Designing a minibinder for an FCP1 homology domain

Our target is an FCP1 homology domain-containing protein from Paenibacillaceae.

Target sequence: MDTGFTVFLDFDGVLVTKYSTESLGNSEPRFDPECVENFKHIIERLKAKYGEITIIVASNWRFNLNEGTITELLLEQYELDNYLTAANITFLDRLHSKIEGIMSVINEKRLTPSQSVILDDEYLGEELAAYQIRTRSEDGIRDLESLELIILNR

Starting binder sequence: NELIEEELEFLMDMFSLVMRYADDDSRPYFFFANALFNFADNFRAYLRAYLSGRLSDEFEENLEFKQRNLRERFQRFERARAAR

Folding the sequences together gives this model.
Amino acid sequence: MDTGFTVFLDFDGVLVTKYSTESLGNSEPRFDPECVENFKHIIERLKAKYGEITIIVASNWRFNLNEGTITELLLEQYELDNYLTAANITFLDRLHSKIEGIMSVINEKRLTPSQSVILDDEYLGEELAAYQIRTRSEDGIRDLESLELIILNR
Amino acid sequence: NELIEEELEFLMDMFSLVMRYADDDSRPYFFFANALFNFADNFRAYLRAYLSGRLSDEFEENLEFKQRNLRERFQRFERARAAR
Repeated sequence: MDTGFTVFLDFDGVLVTKYSTESLGNSEPRFDPECVENFKHIIERLKAKYGEITIIVASNWRFNLNEGTITELLLEQYELDNYLTAANITFLDRLHSKIEGIMSVINEKRLTPSQSVILDDEYLGEELAAYQIRTRSEDGIRDLESLELIILNR
Repeated sequence: NELIEEELEFLMDMFSLVMRYADDDSRPYFFFANALFNFADNFRAYLRAYLSGRLSDEFEENLEFKQRNLRERFQRFERARAAR
């Protein structure tokens, strides 16, 4: 039970794409619905294999929005509450850059690439390469078959 | 490094603007502020790579991409705010 699977989750280029940023209206940020559905599928498969899933929000959105607001966005607006609760969601330290925060968590929890994944469209350096599945910024999470194979066979 | 000094000045200018309008709750402001934080994060990654002797074309490409995005989001924010 002290083993599960950890997802370091970025938003831009992963759940937010050019298709979702060009939508009408000025009132709310939006995730791309196709990327969200693919993410739900990934979470379902990870839960089936590893039982417990921890989502660590690595997005720089954490500097713009309160953690409670992001948690509500994920669970309620995008309906991840069929798969997760607030206890499954945590955030990188607000004093760390994304790379520093991810490395800090990996070191503290002694995570391996078989116990975790980084979903991010950016190059994060060679130290994190074994942990990362790099999305294309324009597409986000759209190549579900490749992602499932990589994540589940690590 | 002349590029580092130029990028730092740009970052400081953009940060000042984001903070000036911090009470704005509009979507254009959100994307402008988010673009700043993404640029700042990539600038830190660039500096770390530079100082450690591990700079690569990919770090530079990341920074250039985020700079262009930040400029675009700032322009969109300006237009949206002027229209109010």

Every structure here is computed, and every verdict on binding comes from a prediction rather than a measurement.

We begin with the starting binder as our baseline and make the substitution E58D. Glu58, in the binder's third helix, rests against the target's Tyr123. The mutant scores far below the baseline, and the prediction cannot place it reliably on the target. Aspartate keeps the charge and is just one carbon shorter, so the known contacts do not explain so large a fall.

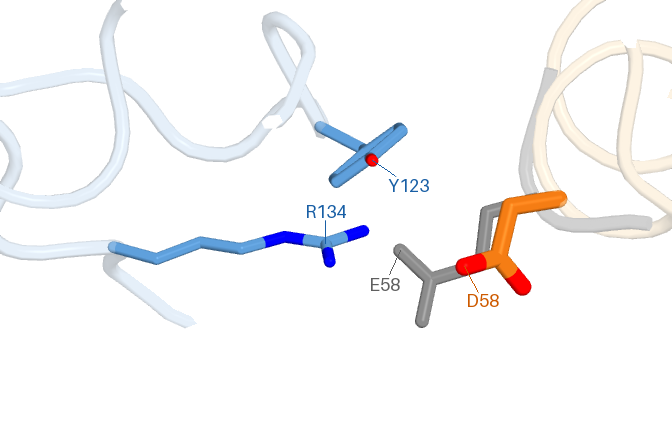
E58D overlaid on the baseline pose near target Tyr123 and Arg134, with the old side chain gray, the new one orange and target residues blue. Throughout, dashed lines are the polar contacts of just the one model drawn; some don't hold up in repeat predictions, and the text doesn't count them.

Now take R27H, in the second helix. Arg27 lies along a target loop, hydrogen bonding to the backbone of Gly25 and Glu28 and touching Asn26 and Glu28. This mutant scores about level with the baseline, which stays. Histidine bonds to the target's Ser27 backbone and contacts Ser27, Glu28 and Pro29. Elsewhere, binder Phe30 loses a backbone bond to target Asn64, and binder Arg76 its salt bridge to target Glu22. The loop seems not to require arginine.

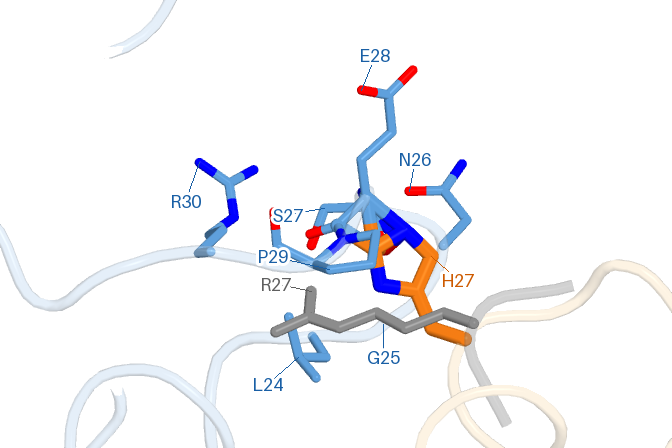
R27H beside the target loop from Leu24 to Arg30.

Further along that helix, Asn34 hydrogen bonds to the target's Asp12, and we try N34R. The substitution is computed to be strongly unfavorable, and no dependable pose emerges. Arginine might seem a natural partner for aspartate, but it is probably too long for the space asparagine occupies.

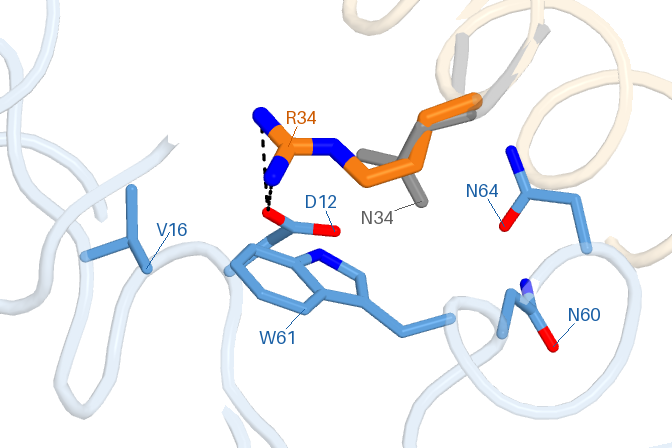
N34R near target Asp12, Asn60, Trp61 and Asn64.

The next mutant combines D41N and F59Y. Binder Asp41 touches target Asn60 and hydrogen bonds to the Lys98 backbone, despite sitting near the like charge of Glu122. Binder Phe59 leans on target Tyr123. The pair scores far below the baseline. The binder adopts a different pose, with Asn41 bonding to Glu122 and Tyr59 finding no lasting partner. Removing a charge repulsion may have cost a useful anchor, though we cannot separate the two substitutions.

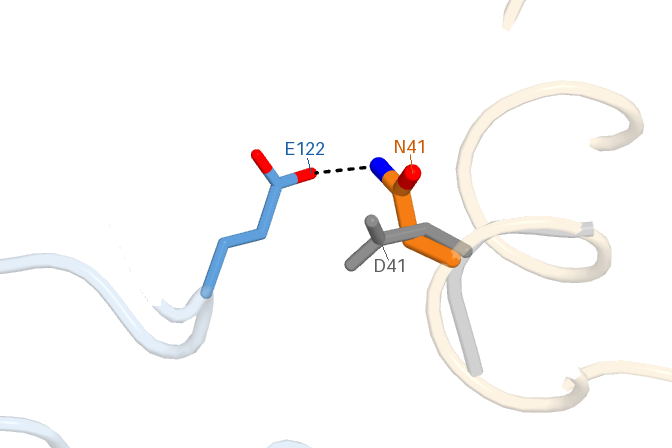
D41N beside target Glu122, with the old binder superimposed on the new pose.

Consider P28Q together with E58W. The binder's Pro28 has no regular contact with the target, while its Glu58 touches Tyr123. Together they are computed to be highly unfavorable, leaving the binder's placement uncertain. Tryptophan could crowd the Tyr123 loop, or losing proline could alter the start of the second helix.

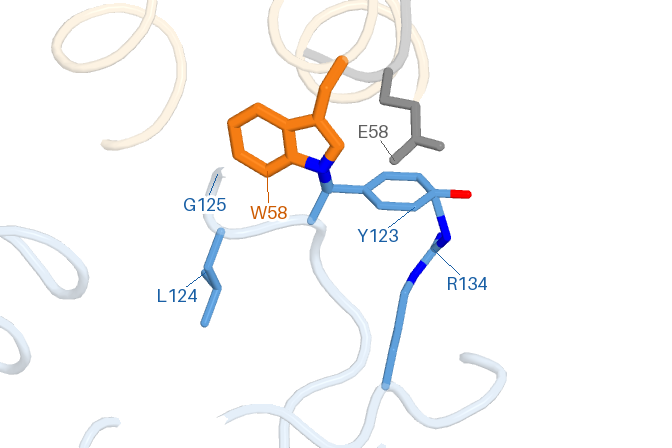
E58W near target Tyr123, Leu124, Gly125 and Arg134.

With R27K, we return to the arginine that bonds to the target backbone at Gly25 and Glu28. The substitution is computed to be roughly neutral, and we keep the baseline. Lysine lies against target Leu24, Asn26 and Ser27 without those hydrogen bonds. Binder Phe30 again loses its bond to target Asn64, and binder Lys66 stops packing against target Glu122. Arginine's bonds apparently bring little net benefit.

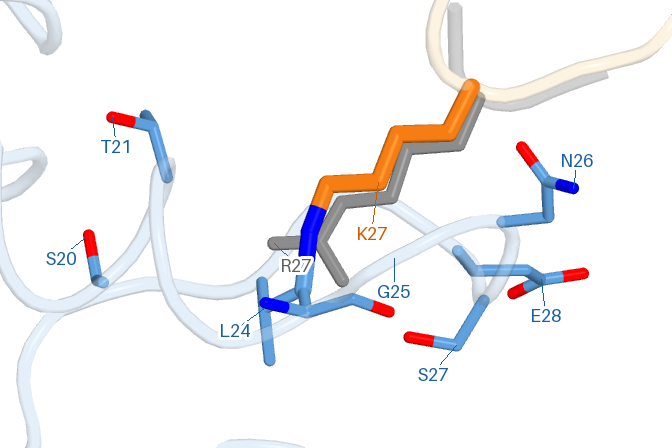
R27K among target Leu24, Gly25, Asn26, Ser27 and Glu28.

D41S changes only the aspartate that meets target Asn60 and the Lys98 backbone. It scores far below the baseline, with no trustworthy pose. Serine removes the repulsion from Glu122, but probably cannot reproduce the hydrogen bond. A carboxylate is a good acceptor for a backbone NH, and here that may outweigh a nearby negative charge.

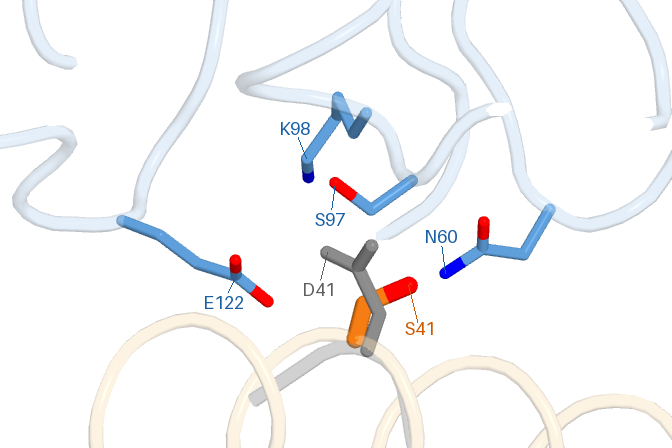
D41S overlaid on the baseline pose, with target Asn60, Ser97, Lys98 and Glu122.

Late in the third helix, Arg76 forms a salt bridge with the target's Glu22. The substitution is R76H, and the mutant scores on a par with the baseline, so it is not adopted. Histidine makes no persistent contact. The bridge looks dispensable, as charge pairs exposed to water often are.

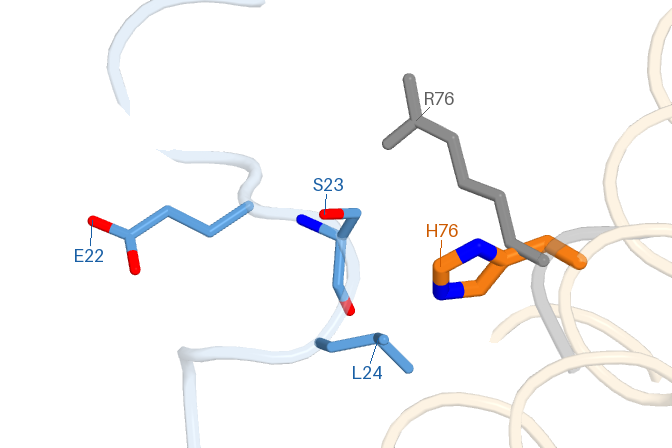
R76H near target Glu22, Ser23 and Leu24.

What about F59W, which enlarges the ring resting on target Tyr123? The computed result is essentially unchanged, and the baseline stands. Tryptophan reaches target Ile99, Tyr123, Leu124 and Gly125, while binder Arg27 gains contact with target Leu24 and binder Asn62 with Tyr123. There seems to be room for a larger ring, but touching more surface brings no clear predicted gain.

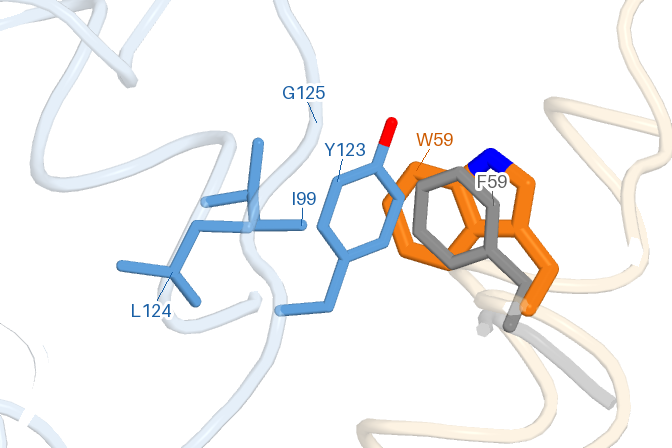
F59W with target Ile99, Tyr123, Leu124 and Gly125.

Next we pair A33L with D41Y. Binder Ala33 only grazes target Asn64, and Asp41 holds the target's Lys98 backbone. This mutant scores below the baseline. In a changed pose, Leu33 has no consistent partner and Tyr41 lies against target Glu122. Losing aspartate's bond is a plausible cause, in line with the serine result, although leucine may contribute.

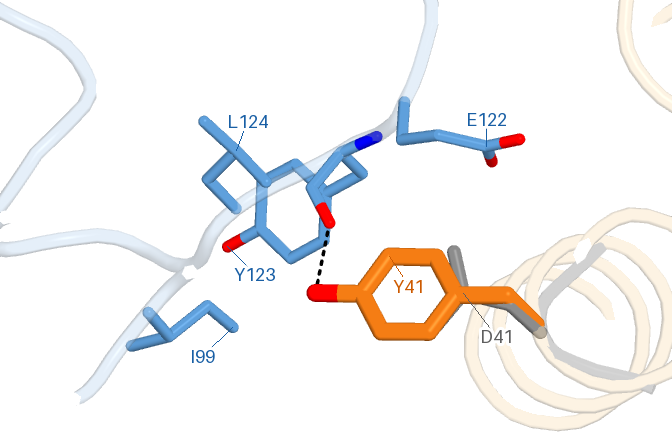
D41Y near target Ile99, Glu122, Tyr123 and Leu124, with the old binder superimposed on the new pose.

R27A trims the binder's Arg27 to a methyl group, removing its bonds to the target's Gly25 and Glu28 backbone. The substitution is computed to be favorable, and this mutant becomes our baseline. Alanine just brushes target Ser27, Glu28 and Pro29. It suits a helix and has no flexible side chain to immobilize, which may explain its advantage over arginine, lysine and histidine.

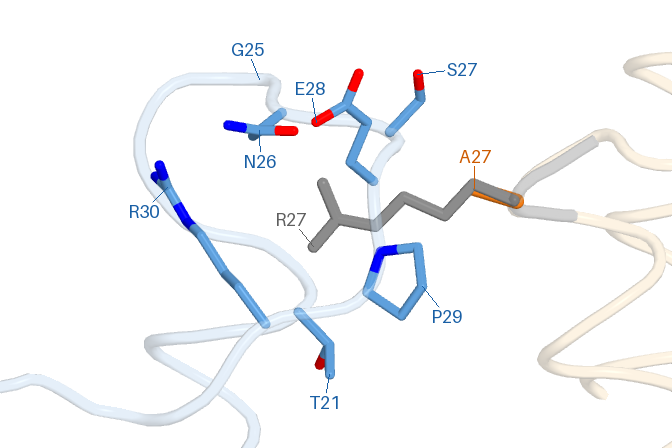
R27A beside the target loop from Gly25 to Arg30.

On that background we try S56D. Ser56 sits in the loop before the binder's third helix, in faint contact with target Tyr123. The mutant scores below the new baseline. Yet aspartate both packs against Tyr123 and hydrogen bonds to it, and binder Asp41 gains contact with target Ser97. These added contacts leave the decline unexplained.

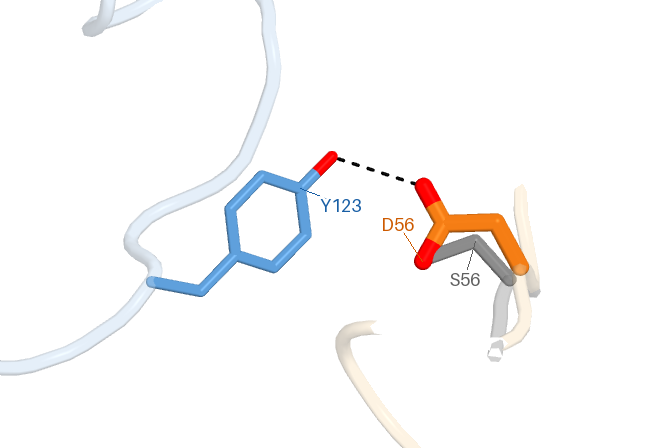
S56D beside target Tyr123.

N34Q lengthens by one carbon the amide that bonds to target Asp12. It is computed to be unfavorable. Glutamine bonds instead to the target's Asn60 backbone and Asn64, and touches Trp61. Binder Asn38 also loses its bond to Asp12, so both links to that aspartate are gone. As with arginine, extra length appears to be a poor fit here.

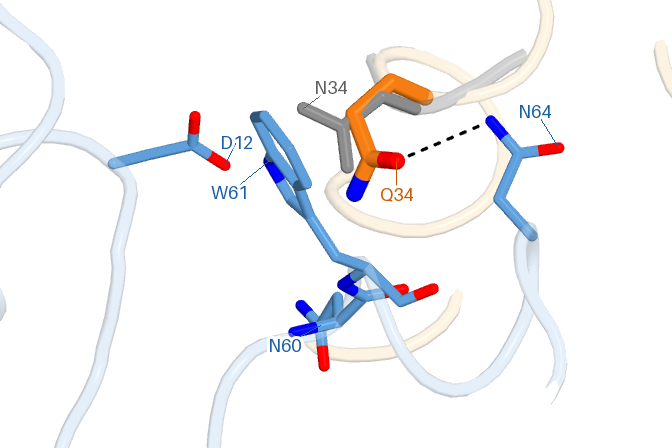
N34Q with target Asp12, Asn60, Trp61 and Asn64.

In the second helix, Arg44 lies against target Ser97 and forms a salt bridge with Glu100. R44E reverses its charge, and the mutant scores far below the baseline. Glutamate merely skims target Ile99, and the pose shifts. Binder Phe37 and Asp41 form hydrogen bonds to target Asn60, but Phe37 leaves Asn64, Asp41 releases the Lys98 backbone, and binder Arg48 loses a bridge to target Glu127. Repulsion from Glu100 probably drives the rearrangement.

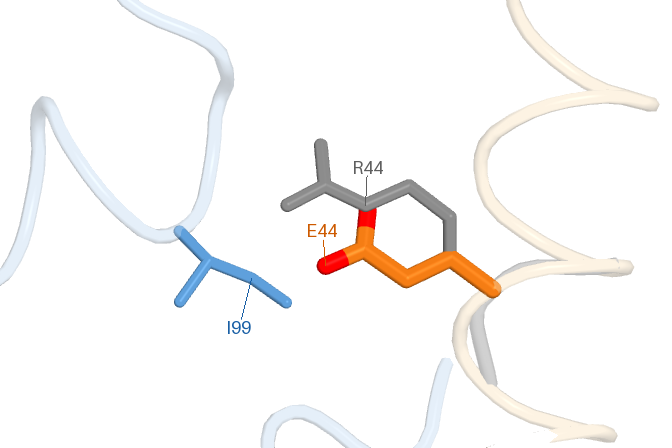
R44E near target Ile99, with the old binder superimposed on the new pose.

Now we combine F30W and S56M. Binder Phe30 nestles among target Pro29, Trp61, Asn64 and Leu65, while Ser56 scarcely reaches Tyr123. The combination is computed to be strongly unfavorable. Tryptophan keeps the same neighbors and methionine settles against Tyr123, so the contacts offer no clear cause. Either side chain could be too bulky.

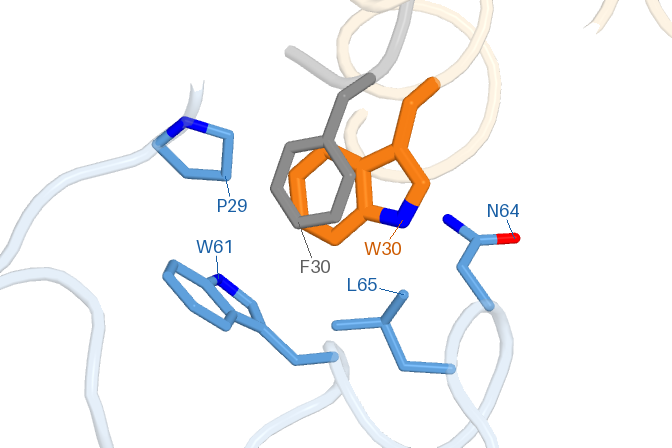
F30W among target Pro29, Trp61, Asn64 and Leu65.

Another mutant carries F30P and N38Q. Phe30 occupies that same largely hydrophobic patch, and binder Asn38 hydrogen bonds to target Asp12 and Asn60. It scores far below the baseline and has no reliable pose. Proline removes the aromatic ring and can distort a helix, while glutamine may overshoot asparagine's partners. Either could account for the loss.

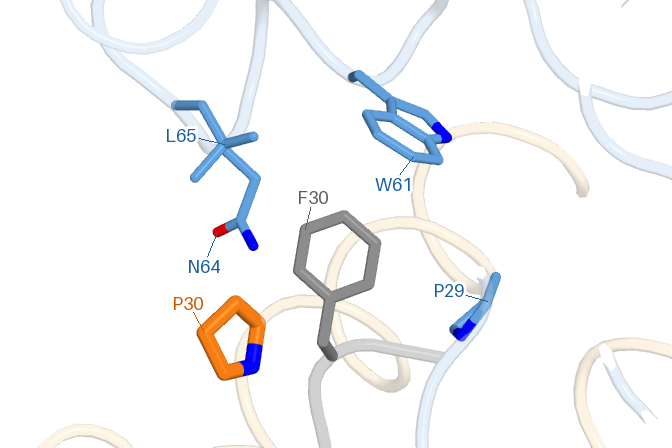
F30P with target Pro29, Trp61, Asn64 and Leu65.

Take F31H along with E58G. In the baseline, binder Phe31 contacts target Thr21 and Pro29, and Glu58 rests on Tyr123. The mutant scores above the baseline, and we carry both substitutions forward. Histidine keeps the Pro29 contact and adds a hydrogen bond to the target's Ser27 backbone. Glycine hardly touches Tyr123, but neighboring binder Phe59 now also reaches target Ile99 and Leu124. The new bond may help, as may the room left for Phe59, and we cannot divide the credit. Glu58 is evidently replaceable in this setting, despite the earlier aspartate result.

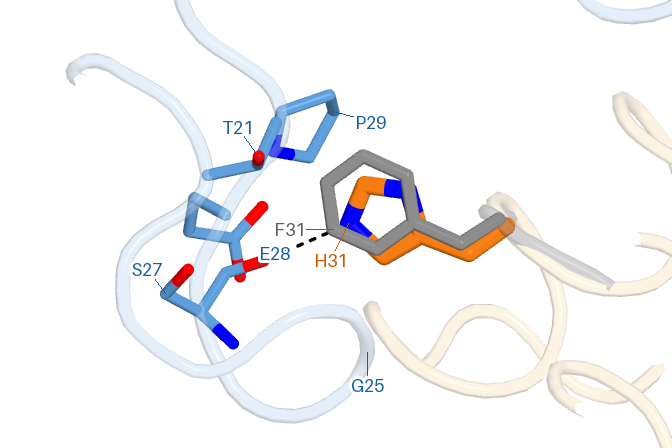
F31H near target Thr21, Ser27, Glu28 and Pro29.

From this baseline we make N34H and F37Y. Binder Asn34 bonds to target Asp12, and Phe37 lies against target Phe63 and Asn64. The pair is computed to be highly unfavorable. Histidine bonds to target Asp12, Trp61 and Asn64 and touches Asn60, while tyrosine keeps phenylalanine's partners. Binder Asp41 gains target Ser97, but binder Phe30 loses Trp61 and Asn38 loses its Asp12 bond. A larger residue at 34 may again be disturbing its neighbors, though tyrosine's hydroxyl could share the blame.

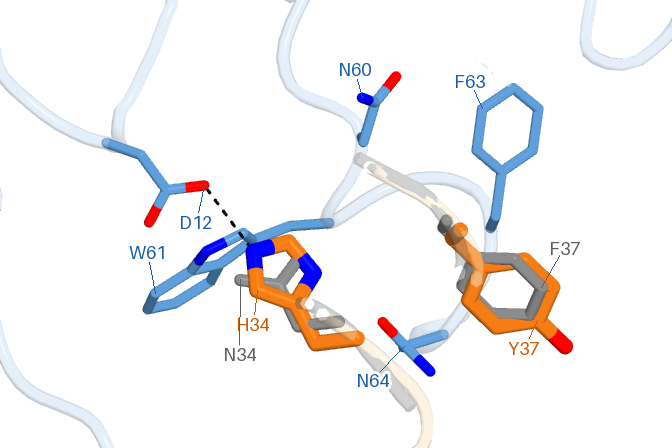
N34H and F37Y with target Asp12, Asn60, Trp61, Phe63 and Asn64.

Our best design therefore carries R27A, F31H and E58G. It scores far above the starting binder, and its interface is predicted with confidence.

Final binder sequence: NELIEEELEFLMDMFSLVMRYADDDSAPYFHFANALFNFADNFRAYLRAYLSGRLSDGFEENLEFKQRNLRERFQRFERARAAR

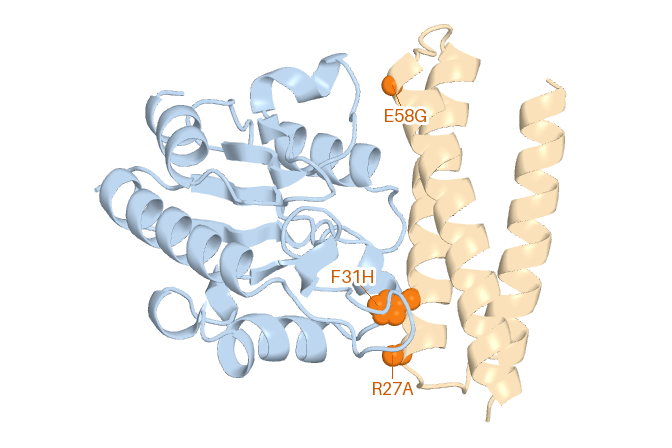
The final complex, with the target pale blue, the binder pale orange and the side chains that differ from the start shown as orange spheres.

So what does this target want? The predictions favor a second helix that presents short polar side chains at its center: Asn34 and Asn38 for target Asp12, Asp41 for the target's Lys98 backbone, and then the positive Arg44 for target Glu100. Single substitutions give the clearest support at binder positions 34, 41 and 44. The binder's Phe30 covers target Pro29, Trp61 and Leu65, and its Phe37 meets target Phe63 and Asn64, though these rings were changed only in pairs with other residues.

Beside the target's Ser27 loop, the predictions favor a small alanine at binder position 27. They also favor histidine at 31 together with glycine at 58, next to an aromatic ring at 59 that lies on target Ile99, Tyr123 and Leu124. Binder Asn42 and Lys66 meet target Glu122, and binder Asn62 bonds to the Tyr123 backbone, but their importance is untested.

The predictions argue against larger residues at binder position 34, giving up Asp41, a negative charge at 44, and aspartate at 56 or 58. Above all, they favor preserving the central hydrogen bonds over simply adding contacts.